# Binding the helical face of a DUF2019 protein

A phenylalanine juts from one helix of the target, a DUF2019 domain-containing protein from Bacillales, on a surface that also offers tyrosines, acidic side chains and the backbone of a loop.

Target sequence: MEINNLVENCIKSAIEFGVATYEAGESARKRNHLYDKNFKNFKTLKSLGSKGIDELEKLLEHSSDYVKYSAATHLLSVKEEKAKMVLNRLVSKPKGFGFNVDMLIIEWDQGNLREYLG

Starting minibinder, 66 residues: MSEKEIQELVERNFDQFINIIDKADKFAGKKSGGDAKEEYDEKYEKFKKKLEEMIKEELEEEKKKQ

Predicted starting complex, target first:
Amino acid sequence: MEINNLVENCIKSAIEFGVATYEAGESARKRNHLYDKNFKNFKTLKSLGSKGIDELEKLLEHSSDYVKYSAATHLLSVKEEKAKMVLNRLVSKPKGFGFNVDMLIIEWDQGNLREYLG
Amino acid sequence: MSEKEIQELVERNFDQFINIIDKADKFAGKKSGGDAKEEYDEKYEKFKKKLEEMIKEELEEEKKKQ
């Protein structure tokens, strides 16, 4: 898969999942499907090595908070300081999104997500 | 927003967080079962209450802007 197509898939899946979860209130089954699709997309992009990590860093500047969140989440293991700077700006977002960001940071700091997000 | 809608929002957000923890535990080789789920509910009950308070406070702030 071309890296540009993978980046576009990451953007699309991050927004689909975020909207389904924090705005539309889709079913648990649909939200889980969208979560898995998005997780796979970002993991695949990250797996490309330095090129993938460079693209993730560019996504930290995306206009969508959901894209920023996913990019920062997958950068925690390799660009922890930069990822946390972005995540910390998201913890104030409403409707439970900011809460989920804050909990991710807490669980990461406790070491509970290192293998999963590595 | 009705009390039912508030509860649905709280449950959805909390379930999303718990789902991430469950997937991380499964990735690390931990088992998932009824007892394990109950432990997540107990371990994170304090945070669920914080989430409910945050959502209610957000609704109060939105009313003040009107």

That phenylalanine, target F99, meets the binder's second helix, while the first helix reaches from target T21 across to target Y116. Nothing here has been measured, and all structures and outcomes are computed predictions. Each variant is made from the best design so far, the parent, and its mutations are kept only if it improves on that parent.

## 1. N13T/L51W/M54F/E58H

Binder N13, in helix 1, touches target Y22 and G96 and hydrogen-bonds to target K95 and N100. In helix 2, L51 and M54 cover target F99, while E58 rests on target P94 and hydrogen-bonds to the K95 backbone. Probably, these mutations leave the modelled binder holding the target less tightly.

W51 stays on target F99, but F54 and H58 make no lasting contact, and T13 loses the side-chain hydrogen bonds. A looser grip on the loop may be responsible, though no mutation is isolated.

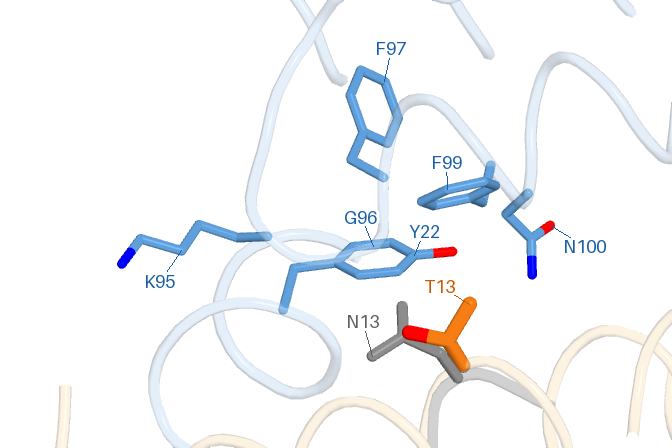
N13T near target Y22, K95, G96 and N100, with the old side chain gray, the new one orange and target residues blue. In every panel, a dashed line is a polar contact in that particular model; the text counts only contacts that most of the models share.

## 2. L9E/N13F/N19H/A28F

Along helix 1, L9 grazes target K95, N13 bonds to target K95 and N100, N19 bonds to target N32, and A28 brushes target E115. As for this set, the binder ends up with far worse predicted binding.

No reliable complex emerges, so contacts cannot explain the loss.

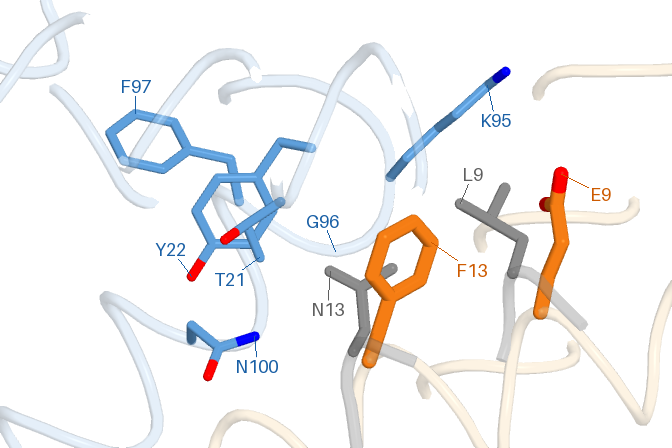
N13F and L9E near target Y22, K95 and N100.

## 3. K23Q/F27Y/E58I/E62K

Binder K23 forms a salt bridge with target D36, F27 lies against target E115 and Y116, and E58 holds the target's K95 loop, which E62 only skims. Basically, the combination pushes predicted binding far downward.

The binder's placement becomes uncertain. Removing the salt bridge and the loop hydrogen bond could both contribute.

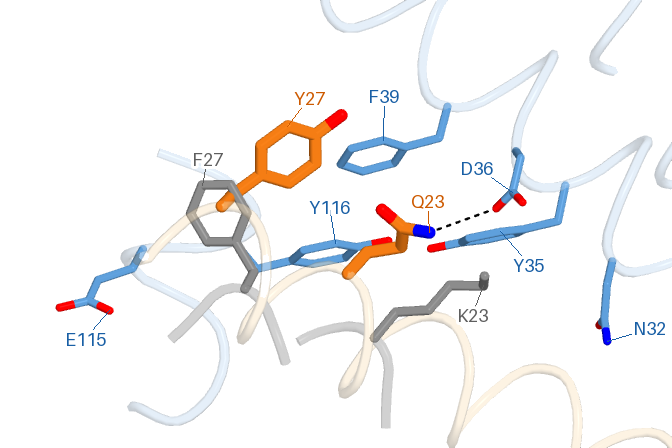
K23Q and F27Y near target N32, D36, E115 and Y116.

## 4. L9R

Binder L9 sits at the rim, just reaching target K95. Probably, L9R leaves the modelled binder holding about as tightly.

Arginine is equally peripheral, which may explain the tolerance. Binder N13 loses its bond to the target K95 backbone at no evident cost. The parent stays unchanged.

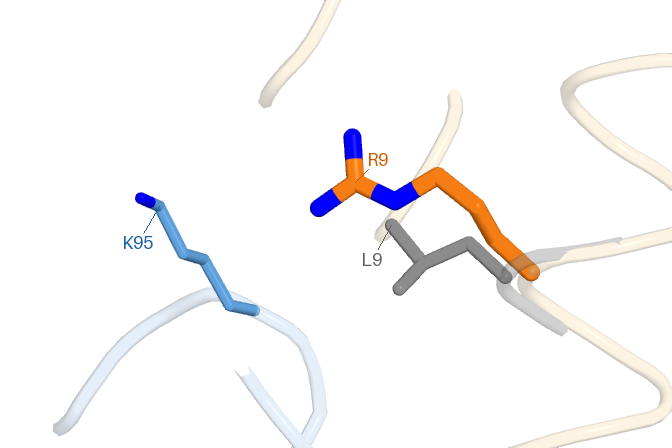
L9R beside target K95.

## 5. E58R

Binder E58 leans on target P94 and bonds to the K95 backbone. As for E58R, the binder is predicted to end up binding much worse.

No dependable binding arrangement remains. A carboxylate can accept a hydrogen bond from a backbone NH, whereas arginine cannot and brings positive charge near target K93 and K95. This mismatch is the likely cause.

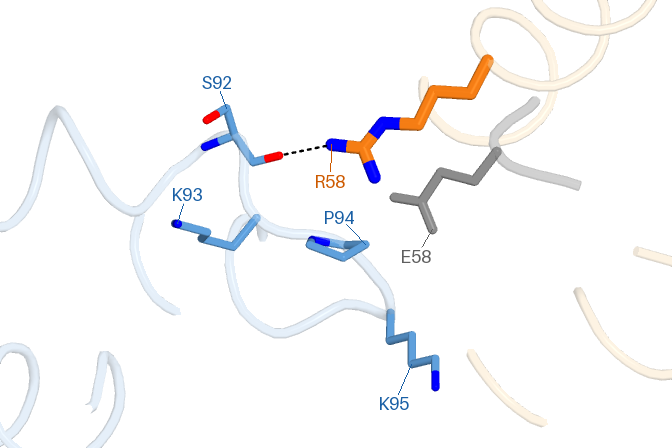
E58R beside target K93, P94 and K95.

## 6. L9A/F27L/Y44F/E58L

Binder L9 and E58 border the target loop, F27 meets target E115 and Y116, and Y44 touches target M103 and hydrogen-bonds to target E107. Basically, these mutations drive computed binding steeply downward.

The complex is too uncertain to interpret. Losing the Y44 hydroxyl and the E58 carboxylate plausibly matters, but their effects cannot be separated from the rest.

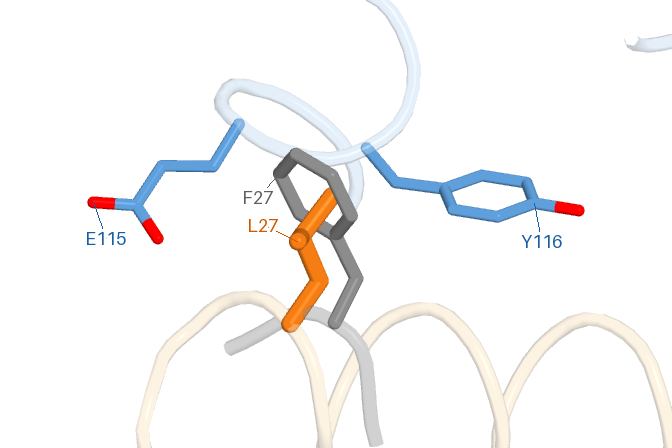
F27L beside target E115 and Y116.

## 7. F17W

Binder F17, in helix 1, presses against target M103 and E107 while its backbone hydrogen-bonds to target N100. Probably, F17W leaves the modelled binder attached far less tightly.

Tryptophan retains only target M103, and binder Y44 no longer packs against target E107. The larger ring appears to disturb a close fit.

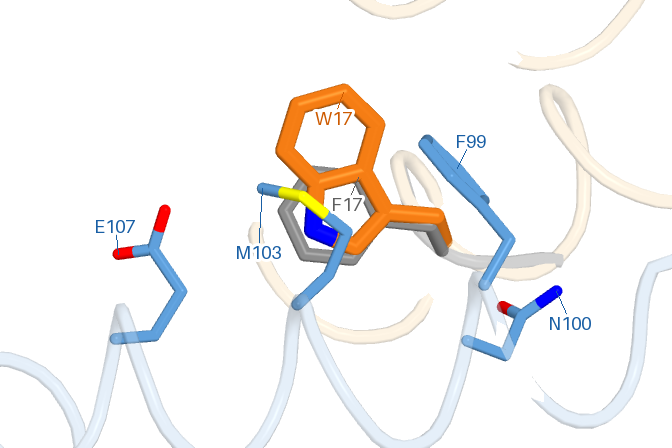
F17W among target F99, N100, M103 and E107.

## 8. R12L/F17Y/L51M/E58N

Binder R12 bonds to the target T21 backbone, F17 meets target M103 and E107, L51 covers target F99, and E58 holds the loop. As for this combination, predicted binding ends up far worse.

Y17 adds a hydrogen bond to target E107, but binder Y44 loses its own, suggesting competition. M51 keeps its contact, while L12 and N58 lose their bonds to target backbone, which may also contribute.

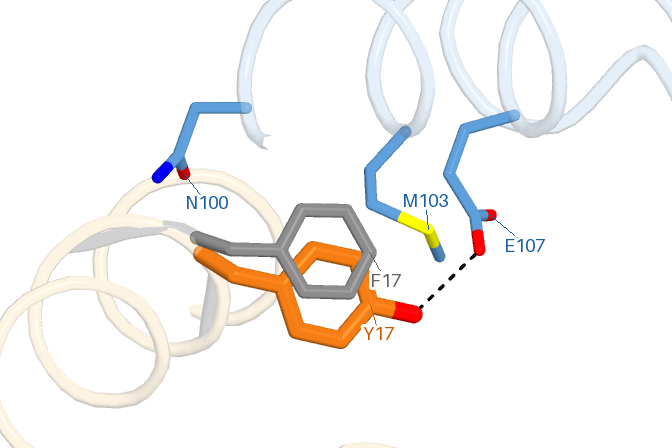
F17Y near target N100, M103 and E107.

## 9. F47N

Binder F47, in helix 2, lies against target F99 and M103. Basically, F47N pushes predicted binding far upward, and the variant becomes the parent.

Asparagine touches the same residues, so the contacts do not explain the gain. Perhaps the smaller side chain relieves crowding beside the target's ring.

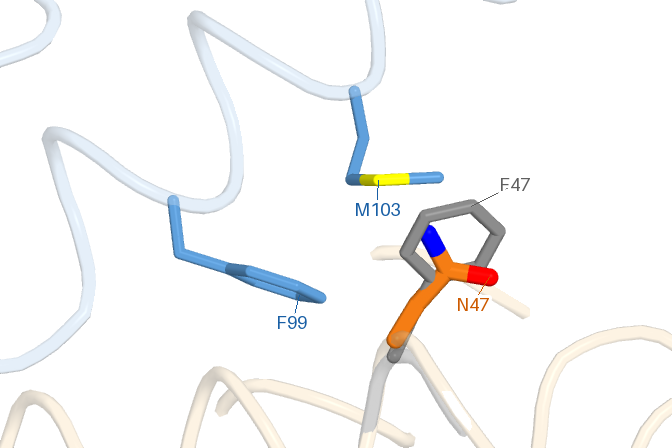
F47N beside target F99 and M103.

## 10. F14I/F17Y/L51F/M54W

In the new parent, L51 rests on target F99, F14 and M54 graze it, and F17 meets target M103 and E107. Probably, this set leaves the modelled binder holding much less tightly.

F51 and W54 both contact target F99, while I14 does not. Y17 again bonds to target E107, but the backbones of binder residues 13 and 17 lose their bonds to target N100. The added bulk may displace helix 1.

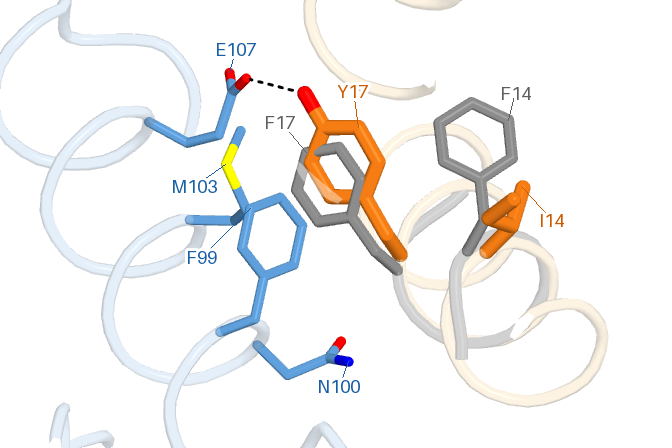
F17Y and F14I near target F99, N100, M103 and E107.

## 11. Q16R/F17H/K23V/E58D

Binder Q16 touches the target's F17 and T21. The binder's own F17 meets target M103, K23 pairs with target D36, and E58 reaches the loop. As for these mutations, computed binding ends up far worse.

No trustworthy placement results. Aspartate keeps the charge at position 58 and may be too short, but any of the changes could be responsible.

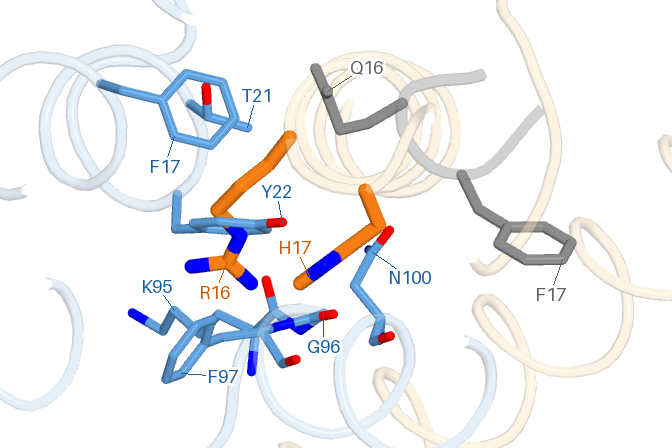
Q16R and F17H, laid onto the parent's pose, near target F17, T21, Y22 and N100.

## 12. N19Y

Binder N19 hydrogen-bonds to target N32. Basically, N19Y moves predicted binding almost nowhere, and it is not kept.

Tyrosine spreads over target N32, Y35 and D36 and bonds to D36, while binder K23 loses its bond to target N32. Gains and losses seem to cancel.

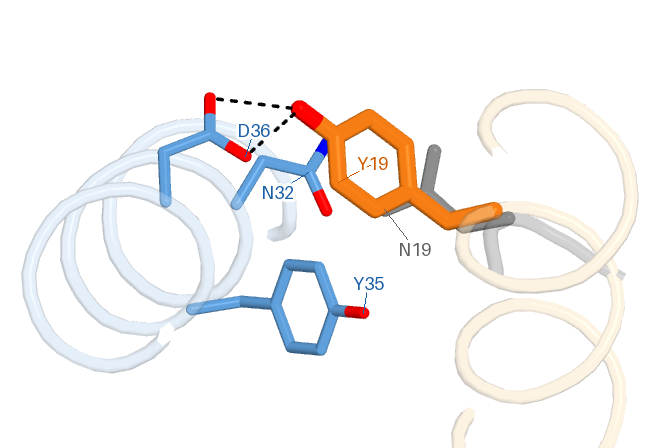
N19Y beside target N32, Y35 and D36.

## 13. V10L

Binder V10, in helix 1, has no persistent contact with the target. Probably, V10L leaves the modelled binder bound far less tightly.

Leucine also stays clear, and binder N13 even gains a bond to target N100, so the contacts offer no explanation. Altered packing within the binder is one possibility.

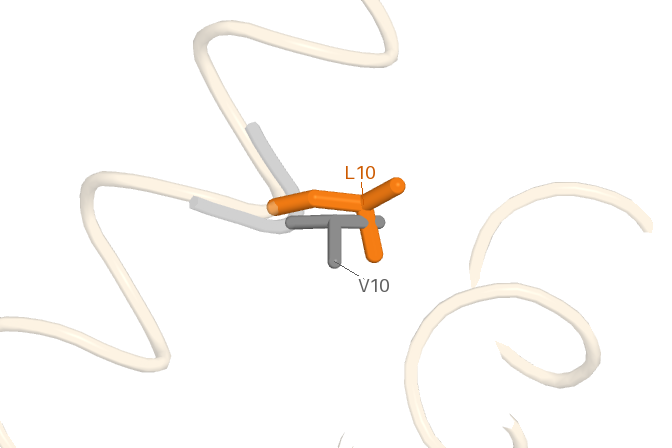
V10L, with no target residue close enough to be drawn.

## 14. I20F

Binder I20, in helix 1, touches target Y35. As for I20F, the binder is expected to bind about as well as before, and the parent stands.

The ring keeps that contact and extends to target L104, L113 and Y116. This hydrophobic patch apparently has room for it, though wider contact brings no clear gain.

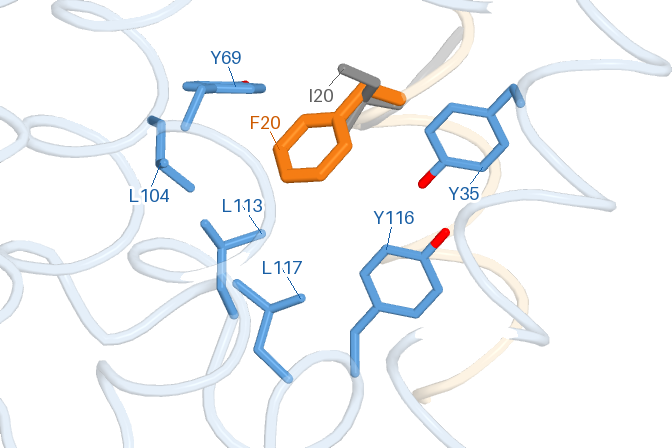
I20F among target Y35, L104, L113 and Y116.

## 15. Q7K/V10L/F27A/E39A

Binder Q7, V10 and E39 lie off the interface, while F27 covers target E115 and Y116. Basically, the set sends predicted binding sharply downward.

A27 keeps those neighbours and binder K43 gains a salt bridge to target E107, but binder F17 loses its backbone bond to target N100. V10L, costly alone, could account for the decline, leaving the effect of F27A unresolved.

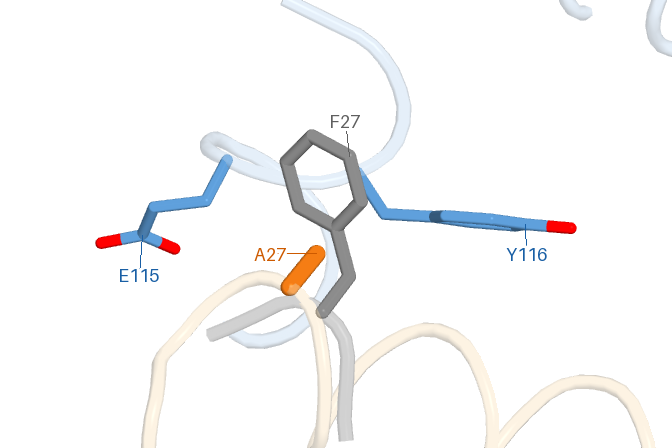
F27A beside target E115 and Y116.

## 16. N13A/N19Y/I20F/K50R

Binder N13 touches target Y22 and bonds to the loop, N19 bonds to target N32, I20 meets target Y35, and K50 just reaches target D102. Probably, these mutations leave the modelled binder holding more tightly, and all are kept.

R50 lies against target F99 and forms a salt bridge with target D102. A13 retains the backbone bond to target N100, Y19 and F20 repeat their broader contacts, and binder F14 and M54 close onto target F99. Since N19Y and I20F are each neutral alone, the gain may come from N13A, K50R or the combination.

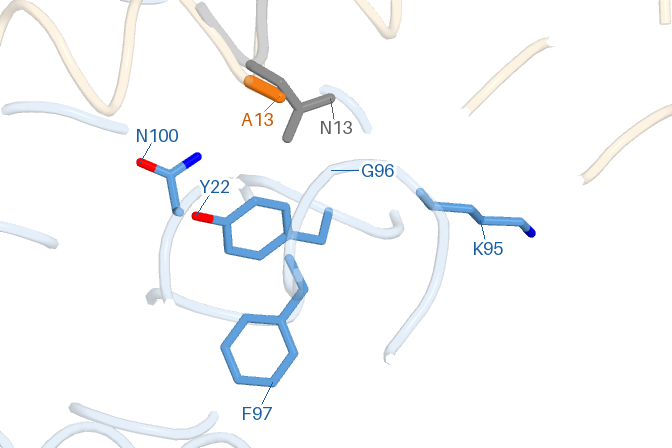
N13A near target Y22, K95, G96 and N100.

## What the target wants from a binder

The best design is variant 16, carrying N13A/N19Y/I20F/F47N/K50R, and it is predicted to bind far better than the start.

Final sequence: MSEKEIQELVERAFDQFIYFIDKADKFAGKKSGGDAKEEYDEKYEKNKKRLEEMIKEELEEEKKKQ

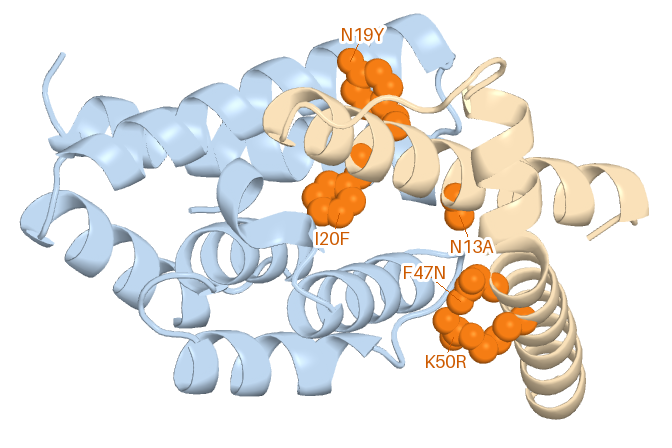
The final complex, with the target pale blue, the binder pale orange and side chains that differ from the start as orange spheres.

The predictions favor phenylalanine at binder position 17, against target M103 and E107, with the helix 1 backbone close enough to bond to target N100. They favor glutamate at 58 for the target's K95 loop and, beside target F99, a compact asparagine over phenylalanine at 47.

The best design also keeps R12, K23 and Y44 as polar partners for target T21, D36 and E107, with L51 and M54 on target F99. Alanine at 13, aromatic rings at 19 and 20, and arginine at 50 are favored as a group.

The changes to avoid are tryptophan at 17, arginine at 58 and leucine at 10, each predicted to be very costly alone. Other replacements at 17 and 58, and large rings at 51 and 54, occur only in losing combinations and remain suspect.